# A helix and a strand against a DUF1822 family protein

The target is a DUF1822 family protein from an unclassified Microcoleus, possibly only one domain of the full sequence. The binder is a 79-residue miniprotein. Everything said here about structure and binding comes from computational prediction, and nothing was measured.

Target sequence: MIDLGMRLGRTTVALLVAIAQECDRTLRVHVQLYPAIGDRYLPTNIKLSLISDTGENLHEVESTVQNLCILLNDFHVEPDESFSIRVALDDLSITENFVV

Starting design: GRFSSEEVSELLRLFTEPAREALRSLGSPPDPRVYIYIGDDDFSVAVSGDGDPDLAAALEKGFEELFSEFLREYLRRRQ

Co-folded model of the target and the binder:
């Protein structure tokens, strides 16, 4: 389990990462981003991205007004694969790397 | 495993609203990170975050209890 820092300057958000084993040894990964405690909505224009091990942006979602949360499409990884999750707002970003 | 791929996807999507409500109602560090690992027969929850570790531990316990109850209800209704 990799520790994720989600502080983007003064903006606070909660990251949820769920990893589930499937029958064929692949892992299903589910990623959601929520507003910080006390906020009803995410800040607008937060981007949540899946980044490949070569640095390619494979899939990205961006919050708009009045988003209660945002989530990536579920994706699959094989054992020993790596991927990264990036959370960005304006010029600030945090990227966390995972190896399963 | 215990769940098909479609069941896992459904389970996680259905848990979205309970998770969001838990984050709104429980004490928490400012930027919590919630990890849920779902294996064949079990699950585990870990929470980390900046700030007071007692808040992270409380949120972890709350999510563990919530997901456990949610999973039991999901399985009961699918029988």
């Amino acid at each position: 389990m990799i520790d994720l820092g989600m502080r983007l300057g003064r903006t606070t958000v909660a990251l949820l990462v769920a990893i589930a084993q499937e029958c064929d040894r692949t892992l299903r990964v589910h990623v959601q981003l929520y507003p910080a405690i006390g906020d009803r909505y995410l800040p607008t224009n937060i981007k949540l991205s899946l980044i490949s091990d070569t640095g390619e942006n494979l899939h990205e979602v961006e919050s708009t007004v009045q988003n209660l949360c945002i989530l990536l499409n579920d994706f699959h990884v094989e054992p020993d694969e790596s991927f990264s999750i990036r959370v960005a707002l304006d010029d600030l970003s945090i990227t966390e790397n995972f190896v399963v | 495993g215990r769940f098909s791929s479609e069941e896992v996807s459904e389970l996680l999507r259905l848990f979205t609203e309970p998770a969001r409500e838990a984050l709104r109602s429980l004490g928490s560090p400012p930027d919590p990170r919630v990890y849920i690992y779902i294996g064949d027969d079990d699950f585990s929850v870990a929470v980390s975050g900046d700030g007071d570790p007692d808040l992270a531990a409380a949120l972890e316990k709350g999510f563990e209890e919530l997901f456990s109850e949610f999973l039991r209800e999901y399985l009961r209704r699918r029988q």

The starting design met the target with its first helix, its first strand and the loop joining them. Along the strand, binder residues Val34, Ile36 and Ile38 formed backbone hydrogen bonds with target residues Leu15, Val17, Ile19 and Gln21, so the strand ran alongside one of the target's own. Helix residues Leu12, Ala19, Arg20 and Leu23 rested against a largely nonpolar patch including the target's Ala14, Ala18 and Tyr34. Nearer the start of the helix the surroundings became polar: binder Ser5 hydrogen-bonded to target Glu22 and Arg28, and binder Thr16 to target Gln32. In the loop, Asp31 and Pro32 sat near target Thr12, Val13 and Ala14.

Each round tested a substitution on the best design so far, called the baseline.

## The strand and the helix face

The first round changed valine 34 to isoleucine, in the binder's strand. It was predicted to be strongly helpful, and became the new baseline. Both side chains lay against target Leu16, and the backbone hydrogen bonds with Leu15 and Val17 were kept. Isoleucine is slightly larger and just as nonpolar, so it probably covers the leucine better. Some neighboring contacts disappeared, including a hydrogen bond from binder Arg33 to the backbone of target Leu4, so the gain did not come from a longer list of contacts.

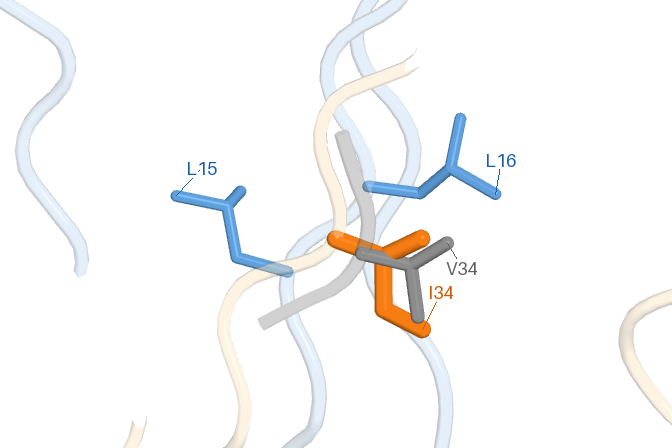
Valine 34 to isoleucine, with the old side chain in gray, the new one in orange and target residues Leu15 and Leu16 in blue. Each close-up shows one of several predicted models, with close polar atoms joined by dashes; the text follows the consensus of the predictions, so the two can differ.

The next round took leucine 12 to phenylalanine, in the middle of the helix. It was predicted to be harmful, so the baseline stood. Leucine had touched target Ala18 and His30; phenylalanine kept both and also reached Ala20 and Arg28. Meanwhile, binder Ala19 lost its contact with target Tyr34. The bulkier ring may fit less comfortably here, even though it touches more.

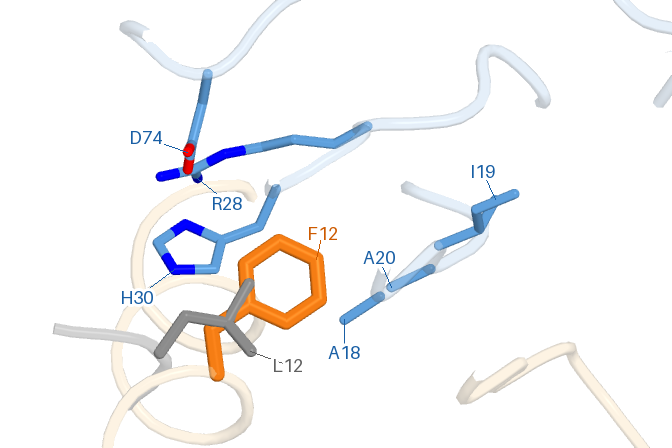
Leucine 12 to phenylalanine, near target residues Ala18, Ile19, Ala20, Arg28, His30 and Asp74.

## The connecting loop and the rest of the helix

Proline 32 to valine came next, in the loop just before the strand. This substitution was expected to hurt binding badly and was not kept. Valine still touched target Ala14 and still shared a backbone hydrogen bond with Leu15. Contacts shifted nearby, with binder Ala19 losing Tyr34 and binder Leu23 losing Ala14, but position 32's own contacts do not explain so large a drop.

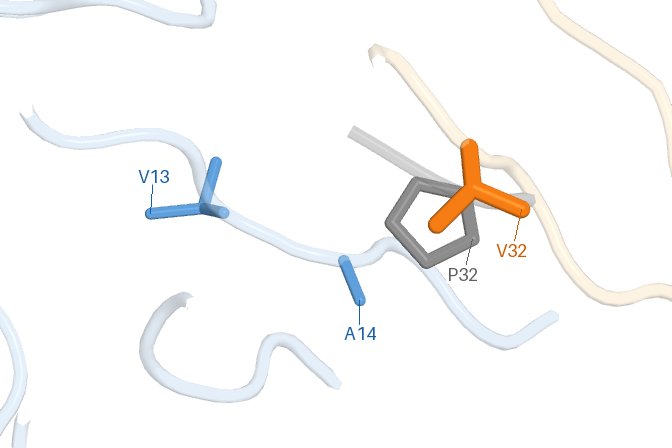
Proline 32 to valine, near target residues Val13 and Ala14.

Arginine 24 to aspartate followed, late in the helix. It was predicted to be strongly harmful, leaving the baseline unchanged. The arginine had only brushed target Asp39, and the aspartate made no lasting contact at all. Replacing a positive charge with a negative one near an acidic residue is a plausible part of the cause, though such a faint contact can hardly account for all of it.

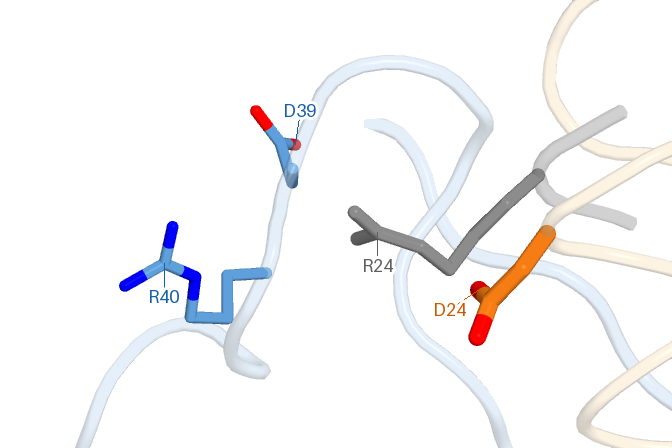
Arginine 24 to aspartate, near target residues Asp39 and Arg40.

In the following round, glycine 27 was changed to leucine, where the helix gives way to the loop. A large loss was predicted, and the substitution was dropped. The glycine had no lasting contact with the target, and with leucine the model could no longer place the binder reliably. No lost contact explains this; a bulky side chain where there had been none may have disturbed the loop itself.

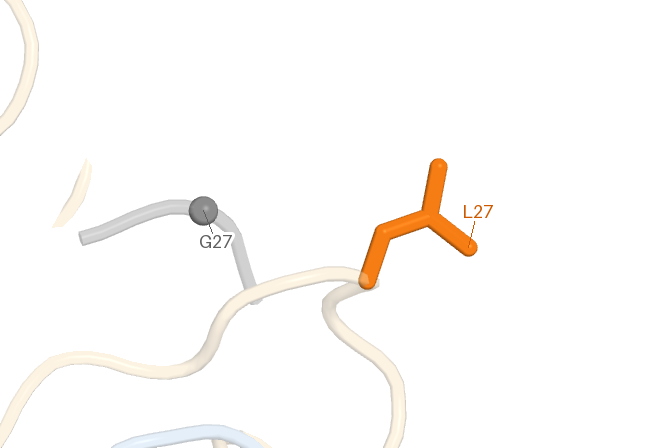
Glycine 27 to leucine, with the variant laid onto the earlier design's pose and no target residue close enough to be drawn.

Threonine 16 to isoleucine returned to the helix face. It was predicted to be strongly harmful, and the baseline kept its threonine. That threonine had lain against target Gln32 and hydrogen-bonded to it. Isoleucine cannot make such a bond with its side chain, and the variant's placement on the target became uncertain. Losing a polar partner for the glutamine is the likeliest reason.

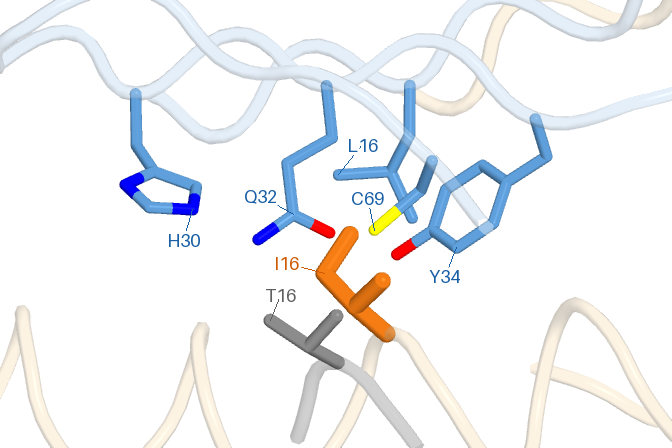
Threonine 16 to isoleucine, with the variant laid onto the earlier design's pose, near target residues Leu16, His30, Gln32, Tyr34 and Cys69.

## From the loop to the far end of the strand

Aspartate 31 to serine, back in the loop, was predicted to be harmless, making next to no difference, and the baseline stayed as it was. The aspartate had touched target Thr12 and hydrogen-bonded to the backbone of Val13. Serine kept Thr12, gave up Val13, and picked up Gly5 and Met6, including hydrogen bonds with Met6. Both side chains are small and polar, and one set of contacts seems to have made up for the other.

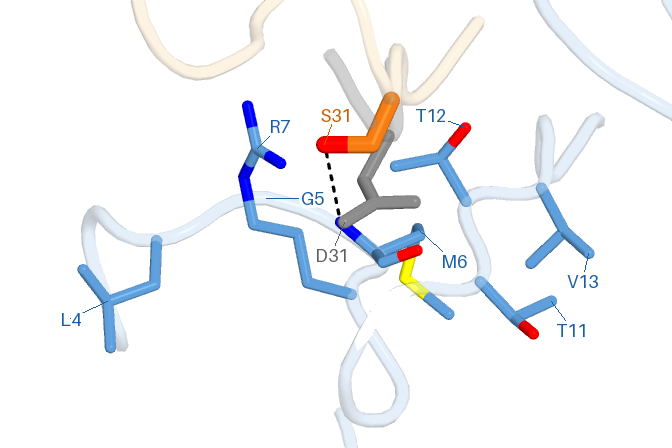
Aspartate 31 to serine, near target residues Leu4, Gly5, Met6, Arg7, Thr11, Thr12 and Val13.

Isoleucine 38 to lysine tested the far end of the strand. The change was expected to hurt severely and went no further. Isoleucine had rested against target Ala20 while its backbone bonded with Ile19 and Gln21. With lysine, no dependable placement emerged. A charged side chain is probably a poor match for the nonpolar contact with the alanine.

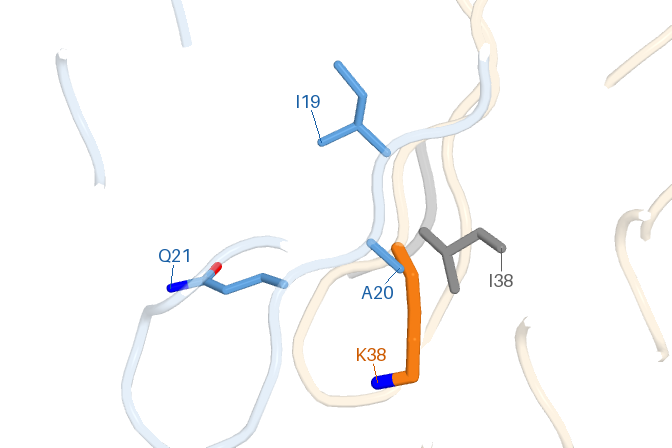
Isoleucine 38 to lysine, near target residues Ile19, Ala20 and Gln21.

## The first turns of the helix

Serine 5 to glutamine was predicted to be strongly harmful, so serine remained. The serine had hydrogen-bonded to both Glu22 and Arg28 of the target. Glutamine, though also polar, merely lay against Glu22. Its longer side chain may not suit the close hydrogen bonding that serine managed. Over in the loop, binder Asp31 also lost its bond to the backbone of target Val13.

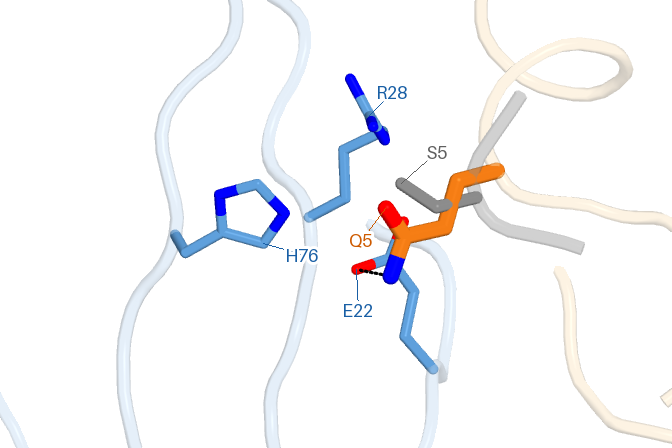
Serine 5 to glutamine, near target residues Glu22, Arg28 and His76.

One turn further along, valine 8 was changed to threonine. It was predicted to be helpful, by a clear margin, and was carried forward, so the baseline now held both isoleucine 34 and threonine 8. Valine had touched target Ala20 and Arg28; threonine kept only the arginine. The contacts alone would not suggest a gain, but a side chain with a hydroxyl may be better suited to the polar surroundings of Arg28.

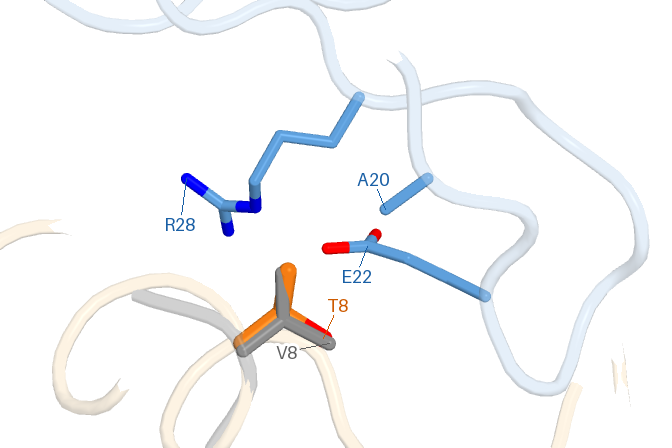
Valine 8 to threonine, near target residues Ala20, Glu22 and Arg28.

## The loop and the helix, on the updated baseline

Proline 29 to aspartate, in the loop, was expected to hurt binding greatly and was set aside. The proline had no lasting contact with the target, yet with aspartate the binder could not be placed with confidence. The contacts offer no explanation, and an effect on the loop's own shape is only a possibility.

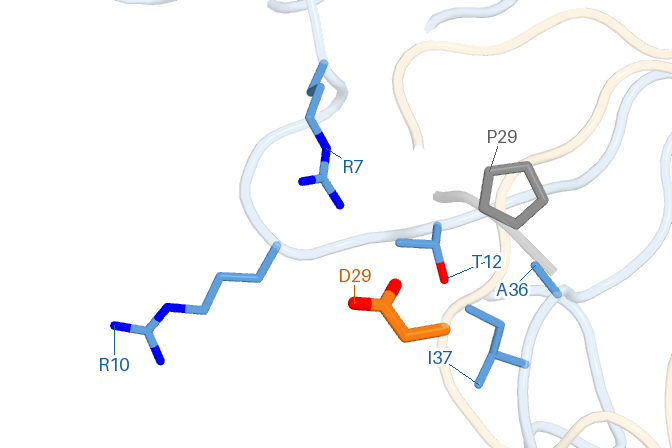
Proline 29 to aspartate, with the variant laid onto the earlier design's pose, near target residues Arg7, Arg10, Thr12, Ala36 and Ile37.

Proline 32 to valine was then tried again, this time alongside threonine 8. Once more it was predicted to be strongly harmful, and proline stayed. On the earlier baseline valine had preserved the contacts with target Ala14 and Leu15; here even the overall placement was in doubt. The cause remains unclear, but the preference for proline held on both baselines.

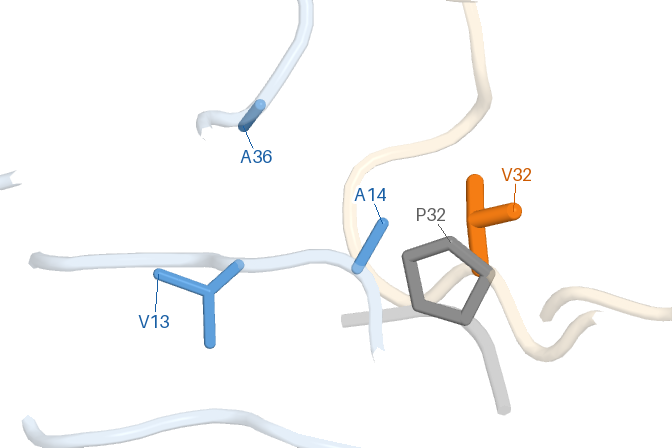
Proline 32 to valine on the updated baseline, near target residues Val13, Ala14 and Ala36.

Serine 9 to aspartate, next to the new threonine, was predicted to be harmful, and the baseline was retained. Serine had only grazed target Arg28 and Asp74. The aspartate put a negative charge close to the negatively charged Asp74, and repulsion between them probably outweighed any attraction to the arginine.

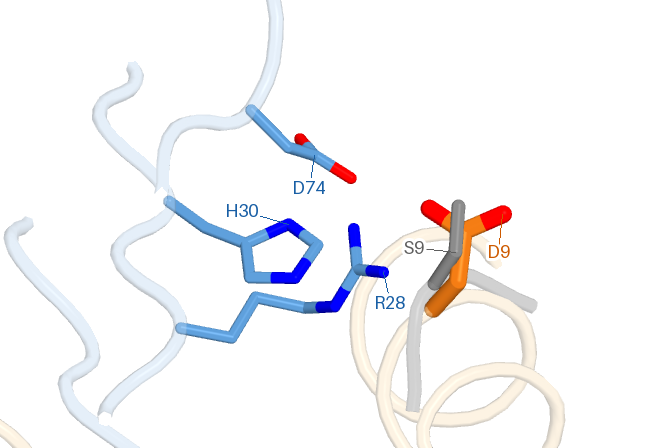
Serine 9 to aspartate, near target residues Arg28, His30 and Asp74.

## The end of the strand

Isoleucine 38 to histidine was predicted to be strongly harmful and was rejected. As with lysine, the variant had no trustworthy placement against target Ile19, Ala20 and Gln21. Histidine is also more polar than isoleucine, which again fits poorly beside the alanine.

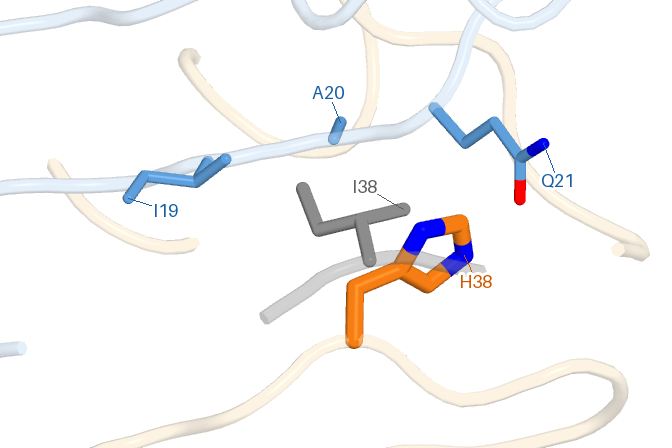
Isoleucine 38 to histidine, near target residues Ile19, Ala20 and Gln21.

Glycine 39 to isoleucine, just past the strand, was likewise expected to do great harm, and glycine stayed. The glycine had made only slight contact with target Gln21; isoleucine grazed Gln21 and Leu27 without settling against either. The contacts do not account for the size of the loss, though the added bulk may be unwelcome.

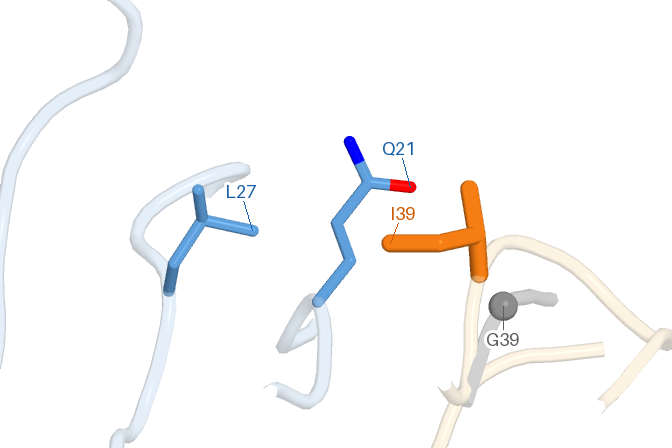
Glycine 39 to isoleucine, near target residues Gln21 and Leu27.

Isoleucine 38 to valine was the mildest change at that position. It was still predicted to be harmful, though less so than lysine or histidine, and isoleucine was kept. Valine preserved the contact with target Ala20 and the backbone bonds with Ile19 and Gln21. Being smaller, it probably fills the space a little less well.

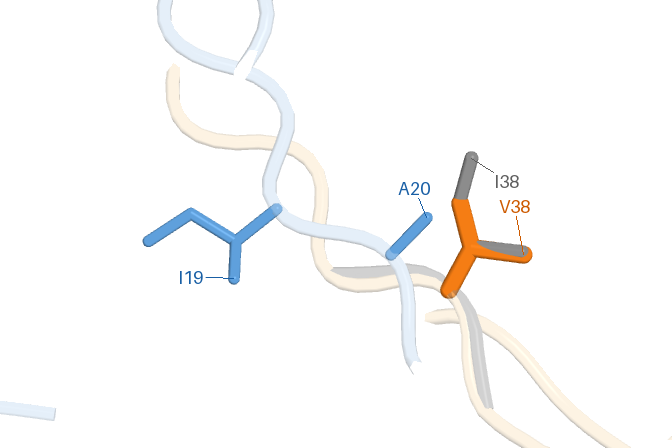
Isoleucine 38 to valine, near target residues Ile19 and Ala20.

## The best design and what this target wants

The best design carried two substitutions, valine 34 to isoleucine and valine 8 to threonine, and was predicted to be far better than the starting design.

Final design: GRFSSEETSELLRLFTEPAREALRSLGSPPDPRIYIYIGDDDFSVAVSGDGDPDLAAALEKGFEELFSEFLREYLRRRQ

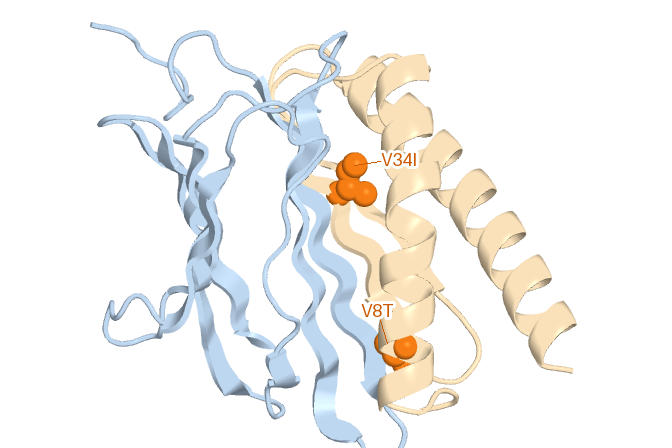
The whole final complex, with the target in pale blue, the binder in pale orange, and the side chains that differ from the start as orange spheres.

The predictions favor a binder that lays a nonpolar strand beside target residues Leu15 to Gln21. Isoleucine was preferred to valine at both position 34, against Leu16, and position 38, against Ala20, where lysine and histidine fared much worse. On the helix, leucine 12 suited Ala18 and His30 better than phenylalanine did.

Toward the start of the helix, small polar side chains are favored: serine 5 and threonine 8 near Arg28, and threonine 16 beside Gln32. Added negative charge is best avoided at position 9, close to Asp74, and at position 24, near Asp39. In the loop, position 31 accepted aspartate or serine about equally. Glycine 27, proline 29, proline 32 and glycine 39 are best left alone, since the one replacement tried at each was predicted to be very costly, for reasons the contacts do not reveal.